# Designing an antibody Fv against YjbR

The binder covered a surface of YjbR that ran along a helix near the N-terminus, through the following loop and onto neighbouring strands, and reached a helix near the C-terminus. Charged side chains, small hydrophobic patches and exposed backbone lay close together there. The target came from Actinomycetota, and its sequence may represent a single domain of the protein. All structures and outcomes here were predicted by computation, and none was measured.

Target sequence: MATAQELYDDLIAEHLTRPEVSVGRMLHADGLKVGGKVYAFFSRDRVVLKLPAARAGELVGEGTAEVVRMGSRQMREWVALREPDEVVWRSLMEEAASYVESLGR

Starting Fv: VH: QVQLQQSGAELAKPGASVNLSCKASGYDFEIHLMHWVKQRPGQGLEWIGYILPLKGYASYNQQFKDKATLTADKSSSTAYMQLSRLTYEDSSVYYCARGGDEEGSSPFRLDVWGTGTTVTVSS VL: DVLMTQIPLSLPVSLGDQASISCRSSQNLLYRNGNNYLEWYLQKPGQSPKLLIYKASNRFSGVPDRFSGSGSGTDFTLKISRVEAEDLGVYYCFQSLHFPLTFGSGTKLEIK

The predicted pose of the binder on its target:
């Protein structure tokens, strides 16, 4: 069974074939950017993704993802995935890339 | 200033291997793709592949998958390409090039090129 | 593999003339974000290639405004409005969307 880090590393390699996707420095992690904007990063065995607020809420409500907070404030367009699952992570990382790409026009 | 300094000319026999180097300066080497390109005399340019130095991830043109091996040494900011089982068809100039990663730009844009290394395969 | 076809292969000009180089791609280079992933490079004699145009029509930093790129999808054009001696060399188009990334065959710009 692949570790969370190994799964993230495999998926990052797939994402690096997309135009405008690059690696960027984060505080304690390296993240994926599309059009210069971060859409995914990996920290403490979790992948953290930017998604539309309604989608993020849906994933939290069904138990697929966890909330992300900055201090006491919930970041409504961010979720964290702890359990490595190749199908779920591949799908949601693609969703995040597409969402953030659409924001940069 | 961004610079890519490539190693000197190589003379090798058929069947041998050579290791080409590309020393980067003036930017964050680890998080930018380093591309490699082949140019045979009197012919055009062929894309070989790239490496992301931070993770060691390499992607190859299928034509070069069994010919070229890309590596990087983060501590020396140096990318390497090993060419194996050399034939006369491998005689070429080889360039390294940084994938552009200005805010919002594609990393497949080759915005800084190295000086080139000539490889001559001769018996 | 995406085939990149350049026309002409050799382009003799007089200094001060306009030059026009065509590049055709066997696959669509217009991505869903509205960008065409087509670059132009110039290789002057004895030098490494240098980036001129990216995303079909954007001049790279330091490139004179006599260079312009146009086109979308599969047909692209590079124009030089007033050719100068420093513009001589081989021009390559490059598609940066589909793997493997591929160059055109090149167009040599030379004096009549």
């Amino acid at each position: 069974m692949a570790t969370a880090q190994e799964l993230y590393d495999d998926l990052i390699a797939e994402h690096l074939t997309r135009p405008e996707v690059s690696v960027g420095r984060m505080l304690h992690a390296d993240g994926l950017k599309v059009g210069g904007k971060v859409y995914a990063f990996f920290s403490r065995d979790r992948v953290v993704l930017k998604l539309p607020a309604a989608r993020a809420g849906e994933l939290v409500g069904e138990g697929t993802a966890e909330v992300v907070r900055m201090g006491s404030r919930q970041m409504r367009e961010w979720v964290a995935l702890r359990e490595p699952d190749e199908v779920v992570w591949r799908s949601l990382m693609e969703e995040a890339a597409s969402y953030v790409e659409s924001l940069g026009r | 200033q961004v610079q890519l300094q490539q190693s000197g000319a190589e003379l090798a026999k058929p069947g041998a291997s050579v290791n080409l180097s590309c020393k980067a300066s003036g930017y964050d080497f680890e998080i930018h793709l380093m591309h490699w390109v082949k140019q045979r005399p009197g012919q055009g340019l062929e894309w070989i592949g790239y490496i992301l130095p931070l993770k060691g991830y390499a992607s190859y043109n299928q034509q070069f998958k069994d010919k070229a091996t890309l590596t990087a040494d983060k501590s020396s900011s140096t990318a390497y390409m090993q060419l194996s089982r050399l034939t006369y068809e491998d005689s070429s100039v080889y360039y390294c090039a940084r994938g552009g990663d200005e805010e919002g730009s594609s990393p497949f844009r080759l915005d800084v090129w190295g000086t080139g290394t000539t490889v001559t395969v001769s018996s | 593999d995406v085939l990149m076809t350049q026309i002409p292969l050799s382009l003799p000009v007089s200094l001060g003339d306009q030059a026009s180089i065509s590049c055709r791609s066997s696959q669509n280079l217009l991505y869903r974000n509205g960008n065409n992933y087509l670059e132009w490079y110039l290789q002057k004699p004895g030098q490494s290639p240098k980036l001129l145009i990216y995303k079909a029509s954007n001049r790279f930093s330091g490139v004179p405004d006599r260079f312009s790129g146009s086109g979308s999808g599969t047909d692209f054009t590079l124009k030089i409005s007033r050719v100068e001696a420093e513009d001589l060399g081989v021009y390559y188009c490059f598609q940066s969307l589909h793997f493997p990334l591929t160059f055109g065959s090149g167009t040599k710009l030379e004096i009549k």

Binder residues carry H: for the heavy chain or L: for the light chain, and unprefixed residues belong to the target. Numbering is sequential along each chain and follows no antibody scheme. Each variant was made from the best design so far and compared with it.

## 1. H:D101E, H:E103T and L:F99Y

With H:D101E, H:E103T and L:F99Y, predicted affinity stayed about level. The CDR-H3 acids had only grazed the target, H:D101 at S22 and V23 and H:E103 at K33 and G36, and their replacements made no steady contact. In CDR-L3, tyrosine packed against T17 just as phenylalanine had. The salt bridge from L:R32 to E101 disappeared without an evident net cost. The starting design remained the best so far.

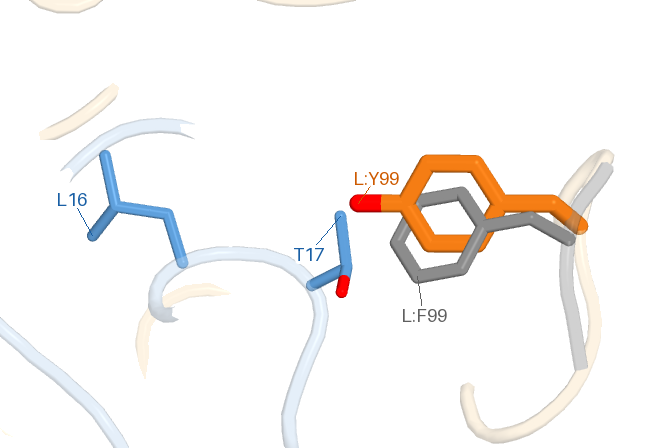
L:F99Y is shown with L16 and T17, with the old side chain in gray, the new one in orange and target residues in blue. Only one of the repeated predictions is pictured each time, with dashes for its possible hydrogen bonds; the text goes by what most predictions agree on, which may be fewer bonds.

## 2. H:Y57G and L:Y31V

For the H:Y57G and L:Y31V variant, the prediction was weaker binding. H:Y57 in CDR-H2 had lain against D9, I12 and A13 and hydrogen bonded to both the side chain and backbone of D9. L:Y31 in CDR-L1 had rested on P19, and aromatic rings generally pack well against proline. The variant could not be placed reliably on the target. Losing either ring could have been responsible, and neither substitution was kept.

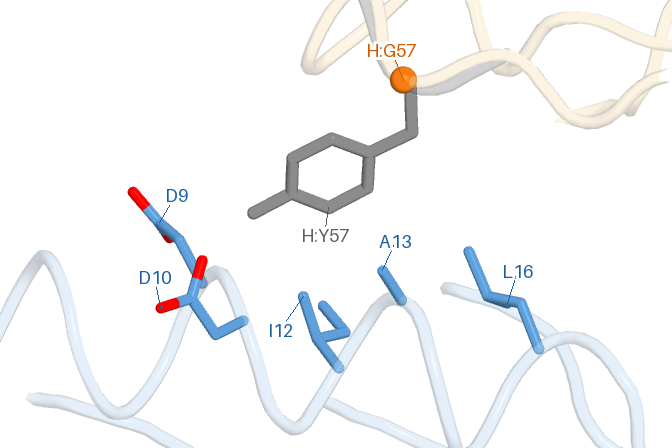
H:Y57G is shown with D9, D10, I12, A13 and L16, with the variant laid onto the earlier design's pose.

## 3. H:D28Y, H:E30W and L:Y37G

There was reason to expect far weaker binding from H:D28Y, H:E30W and L:Y37G. Both CDR-H1 acids had formed salt bridges with R25, which neutral aromatic residues cannot do. L:Y37 in CDR-L1 had covered P19 and E20 and hydrogen bonded to E20, whereas glycine has no side chain to offer. No dependable binding geometry emerged, perhaps because separate parts of the interface lost support at once. The variant was discarded.

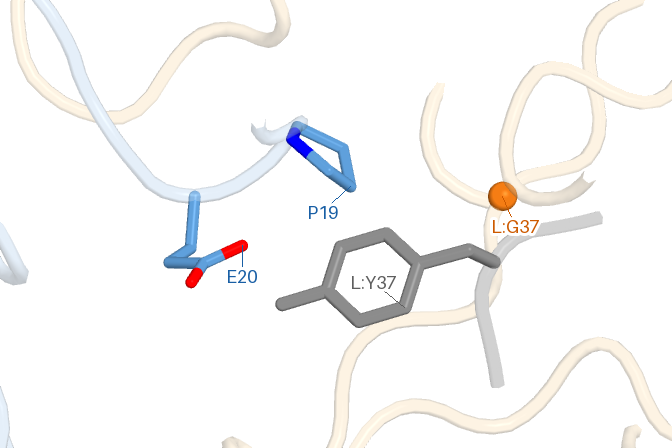
L:Y37G is shown with P19 and E20.

## 4. H:G104R and L:Y37R

With H:G104R and L:Y37R, affinity was expected to change little. H:G104 in CDR-H3 had brushed E20, G35 and G36, and arginine there found no steady partner. L:R37 preserved the packing on P19 and E20 and replaced the tyrosine's hydrogen bond with a salt bridge.

Meanwhile L:K55 lost its own salt bridge to E20, so one cation may simply have displaced another. New packing from H:S105 on E20 and G35, and from H:P107 on P19, brought no net predicted gain. The starting design stayed in place.

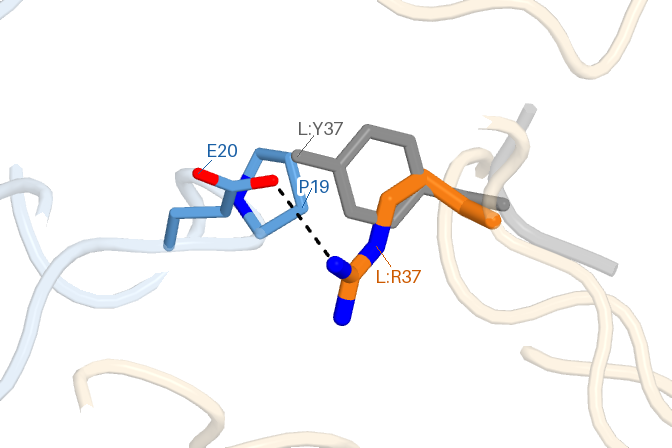
L:Y37R is shown with P19 and E20.

## 5. H:D28I, H:L54Q and L:K55G

The modelled result for H:D28I, H:L54Q and L:K55G was much weaker binding. Isoleucine removed the CDR-H1 charge that had paired with R25, and glycine removed the CDR-L2 charge that had paired with E20. Glutamine made CDR-H2 more polar where leucine had packed against D30. The variant's position on the target was uncertain, so its contacts could not be assessed. The missing salt bridges were a plausible cause, though neither was tested alone. Nothing was carried forward.

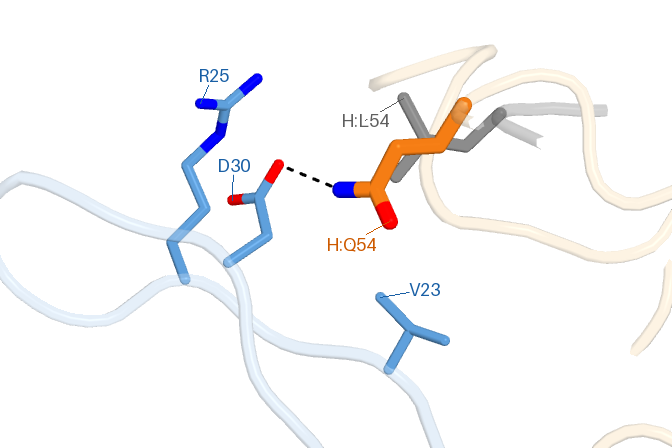
H:L54Q is shown with V23, R25 and D30.

## 6. L:F99R

The prediction gave reason to expect stronger binding from L:F99R. This CDR-L3 position packed against T17 both before and after, so the contacts did not explain the gain. Arginine combines a long aliphatic stem with a charged tip, which may have suited a spot beside a polar threonine. This variant became the best design so far.

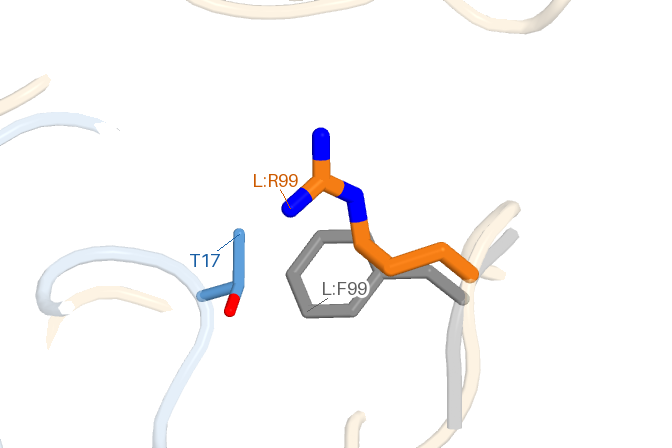
L:F99R is shown with T17.

## 7. L:L101Y

With L:L101Y, predicted affinity decreased. The leucine in CDR-L3 had made no steady target contact, and tyrosine only just reached T17. This part of the loop usually lies near the junction of the heavy and light domains, so the larger ring may have disturbed the Fv's own packing. Leucine was retained.

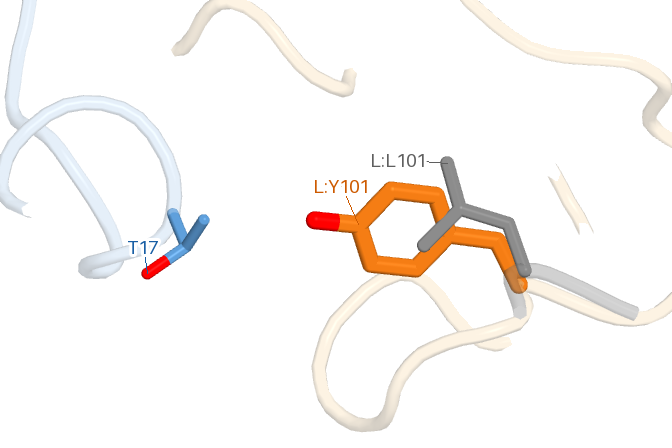
L:L101Y is shown with T17.

## 8. H:E30N

For the H:E30N variant, modelling pointed to weaker binding. Glutamate in CDR-H1 had packed against R25 and formed a salt bridge with it, while the shorter, neutral asparagine scarcely reached it. A backbone hydrogen bond from H:E103 to K33 also vanished. This lone substitution suggested that charge, reach or both mattered beside R25 in this design. Glutamate was retained.

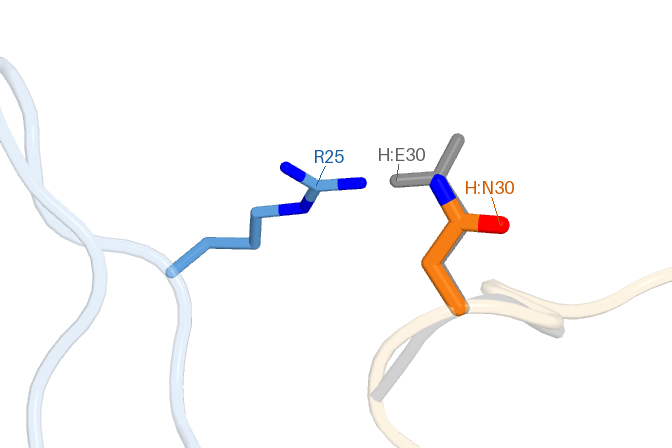
H:E30N is shown with R25.

## 9. H:I31H and H:F108Y

Weaker binding was to be expected from H:I31H and H:F108Y. In CDR-H1, isoleucine had packed on V23 and R25. Histidine extended this to G24 and D30 and hydrogen bonded to D30. In CDR-H3, tyrosine kept the phenylalanine's contact with T17, added P19 and hydrogen bonded to the L16 backbone.

These richer contacts did not account for the predicted decline. The backbone bond from H:E103 to K33 was lost, and burying new polar groups may have cost more than it returned. Neither substitution was kept.

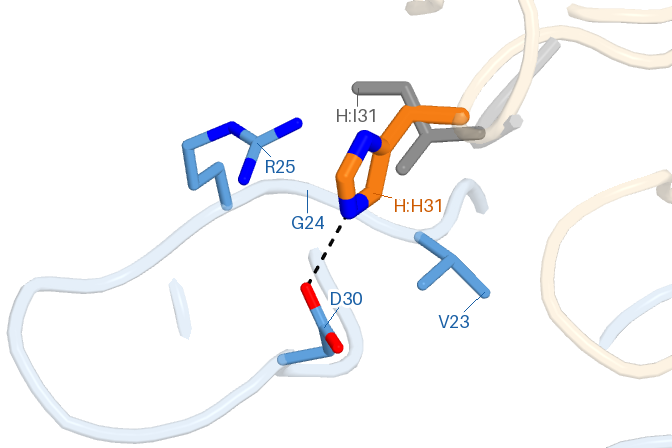
H:I31H is shown with V23, G24, R25 and D30.

## 10. H:Y50L, H:Y57S and H:S105W

With H:Y50L, H:Y57S and H:S105W, computed affinity fell. In the best design so far, H:Y50 lightly touched L16 and T17, and H:Y57 packed on A13. Their smaller replacements left both CDR-H2 positions without steady contact. In CDR-H3, tryptophan lay against G35 and G36, where serine had skimmed S22, K33 and G36. The backbone bond from H:E103 to K33 was again absent. The added packing apparently failed to offset these losses, and the variant was dropped.

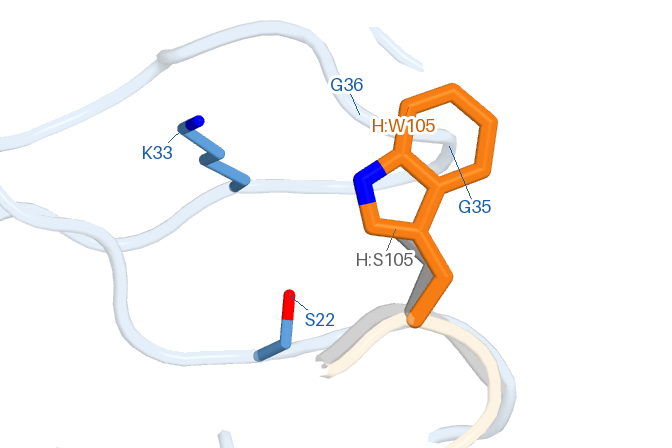
H:S105W is shown with S22, K33, G35 and G36.

## 11. H:Y57I and H:F108K

The forecast for the H:Y57I and H:F108K variant was stronger binding. Isoleucine in CDR-H2 packed on I12 as well as A13, and nearby H:L52 gained packing on L16. A branched hydrocarbon plausibly suited this hydrophobic stretch of helix better than the glycine or serine tried earlier.

In CDR-H3, lysine exchanged the phenylalanine's packing on T17 for hydrogen bonds to the backbone of L16 and R18. Carbonyls left exposed at the end of a helix are good partners for an ammonium group. The credit could not be divided between the substitutions, and both entered the best design so far.

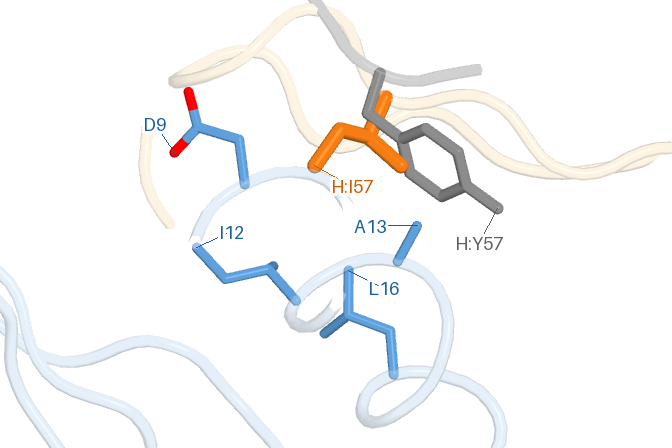
H:Y57I is shown with D9, I12, A13 and L16.

## 12. H:I31Y, H:D101G and H:E103D

There were grounds to expect tighter binding from H:I31Y, H:D101G and H:E103D. Tyrosine in CDR-H1 spread beyond V23 and R25 onto G24 and D30 and hydrogen bonded to D30, although H:E30 lost its salt bridge to R25. In CDR-H3, position H:101 lacked steady contact before and after, and H:D103 gave up the glutamate's faint touch on V23 and K33.

The tyrosine was the most visible explanation, but histidine had reached the same residues in a variant predicted to bind more weakly. The particular ring, the accompanying substitutions or altered CDR-H3 flexibility could all have mattered. All three substitutions were carried forward.

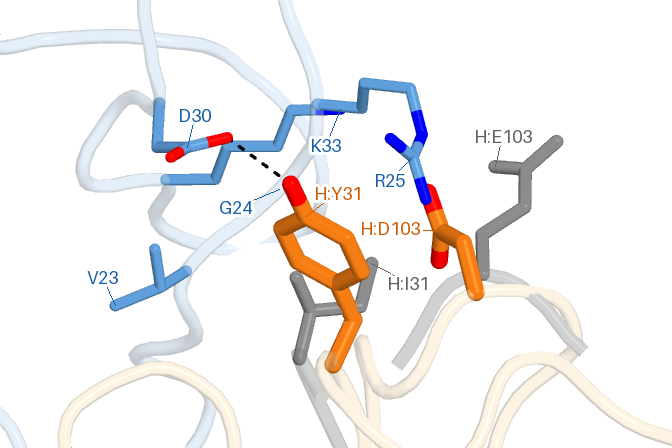
H:I31Y and H:E103D are shown with V23, G24, R25, D30 and K33.

## 13. H:Y31W and L:Y31I

With H:Y31W and L:Y31I, predicted affinity dropped sharply. Tryptophan in CDR-H1 still covered V23, G24, R25 and D30 but made no hydrogen bond to D30. Isoleucine in CDR-L1 hardly met P19, where tyrosine had packed. H:K55 gained a salt bridge to D30, and L:R32 no longer sat near the like-charged R18, yet neither change rescued the variant. The lost hydrogen bond, the poorer proline packing or both probably contributed. Both tyrosines were retained.

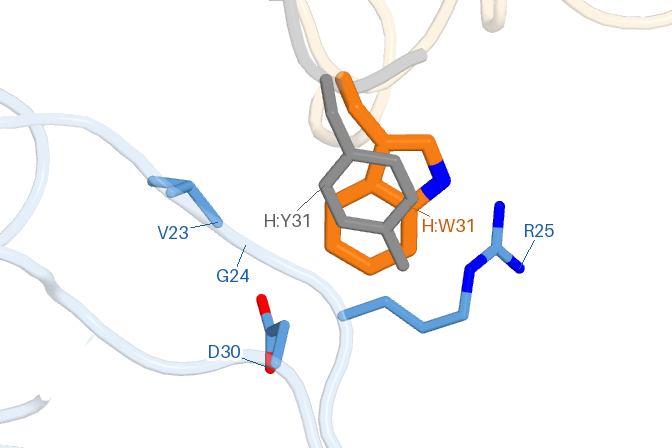
H:Y31W is shown with V23, G24, R25 and D30.

## 14. H:L52F and H:K55R

For the H:L52F and H:K55R variant, the computed outcome was weaker binding. Both positions lay in CDR-H2. Phenylalanine contacted L16 and V23 as leucine had. Arginine preserved the salt bridge to D9 but lost the lysine's packing on D9 and I12. The larger side chains may have fitted this surface less closely despite their similar chemistry. Neither was kept.

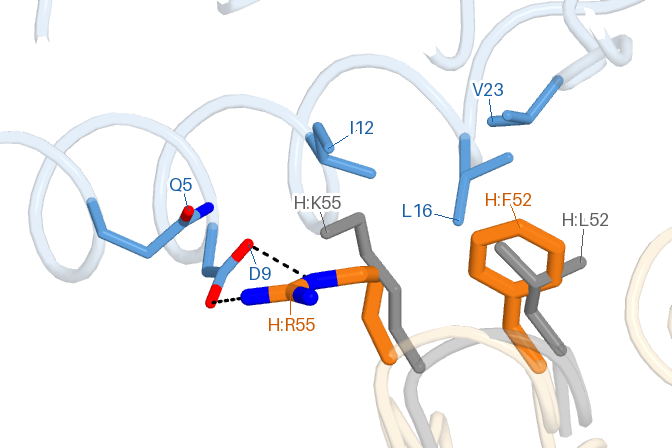
H:K55R and H:L52F are shown with Q5, D9, I12, L16 and V23.

## 15. H:Y31I and H:K108L

Much weaker binding was expected from H:Y31I and H:K108L. Restoring isoleucine in CDR-H1 shrank the contact to V23 and R25 and removed the hydrogen bond to D30. Leucine in CDR-H3 could not replace the lysine's bonds to the L16 and R18 backbone and made no steady contact. H:E30 regained its salt bridge to R25 and L:R99 packed on T17 again, apparently without compensating. The result supported the tyrosine and lysine as a pair, and both were retained.

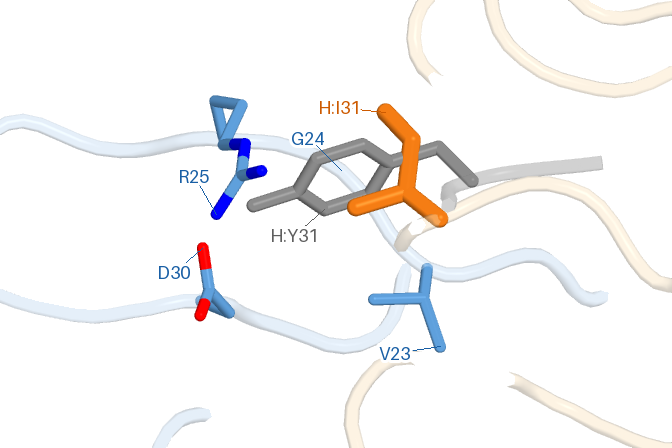
H:Y31I is shown with V23, G24, R25 and D30.

## The final design

Variant 12 was the best overall. It carried H:I31Y, H:Y57I, H:D101G, H:E103D, H:F108K and L:F99R. It was predicted to bind far better than the starting design, and its interface was modelled with confidence.

Final Fv: VH: QVQLQQSGAELAKPGASVNLSCKASGYDFEYHLMHWVKQRPGQGLEWIGYILPLKGIASYNQQFKDKATLTADKSSSTAYMQLSRLTYEDSSVYYCARGGGEDGSSPKRLDVWGTGTTVTVSS VL: DVLMTQIPLSLPVSLGDQASISCRSSQNLLYRNGNNYLEWYLQKPGQSPKLLIYKASNRFSGVPDRFSGSGSGTDFTLKISRVEAEDLGVYYCFQSLHRPLTFGSGTKLEIK

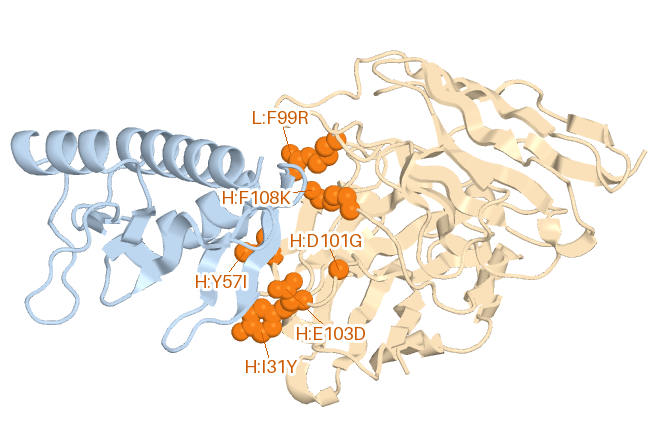
The whole final complex is shown with the target in pale blue, the binder in pale orange and side chains that differ from the start as orange spheres.

## What the predictions favor on this target

Along the N-terminal helix, the predictions favored close aliphatic packing, with H:I57 on I12 and A13 and H:L52 on L16 and V23, alongside H:K55 pairing with D9. The backbone at the helix end suited hydrogen bond donors, supplied by H:Y50 at L16 and H:K108 at L16 and R18.

On the strands, the favored arrangement was a tyrosine at H:31 spanning V23 to R25 and bonding to D30, with H:L54 packed on D30 and an acid at H:28 facing R25. Glutamate was preferred to asparagine at H:30, although its salt bridge did not persist.

The P19 and E20 loop was held by L:Y31, L:Y37, L:L97 and H:P107, with L:K55 supplying a countercharge. L:R32 and L:N33 reached E101. Arginine was favored at L:99 despite lacking a steady contact in the final model.

The predictions argued against small replacements for the CDR-L1 tyrosines or H:57, removing the charges facing R25 and E20, enlarging H:L52 and H:K55 together, and placing tyrosine at L:101. Most of these lessons came from combined substitutions and were less certain for any single position. Extra contacts alone were an unreliable guide to predicted affinity.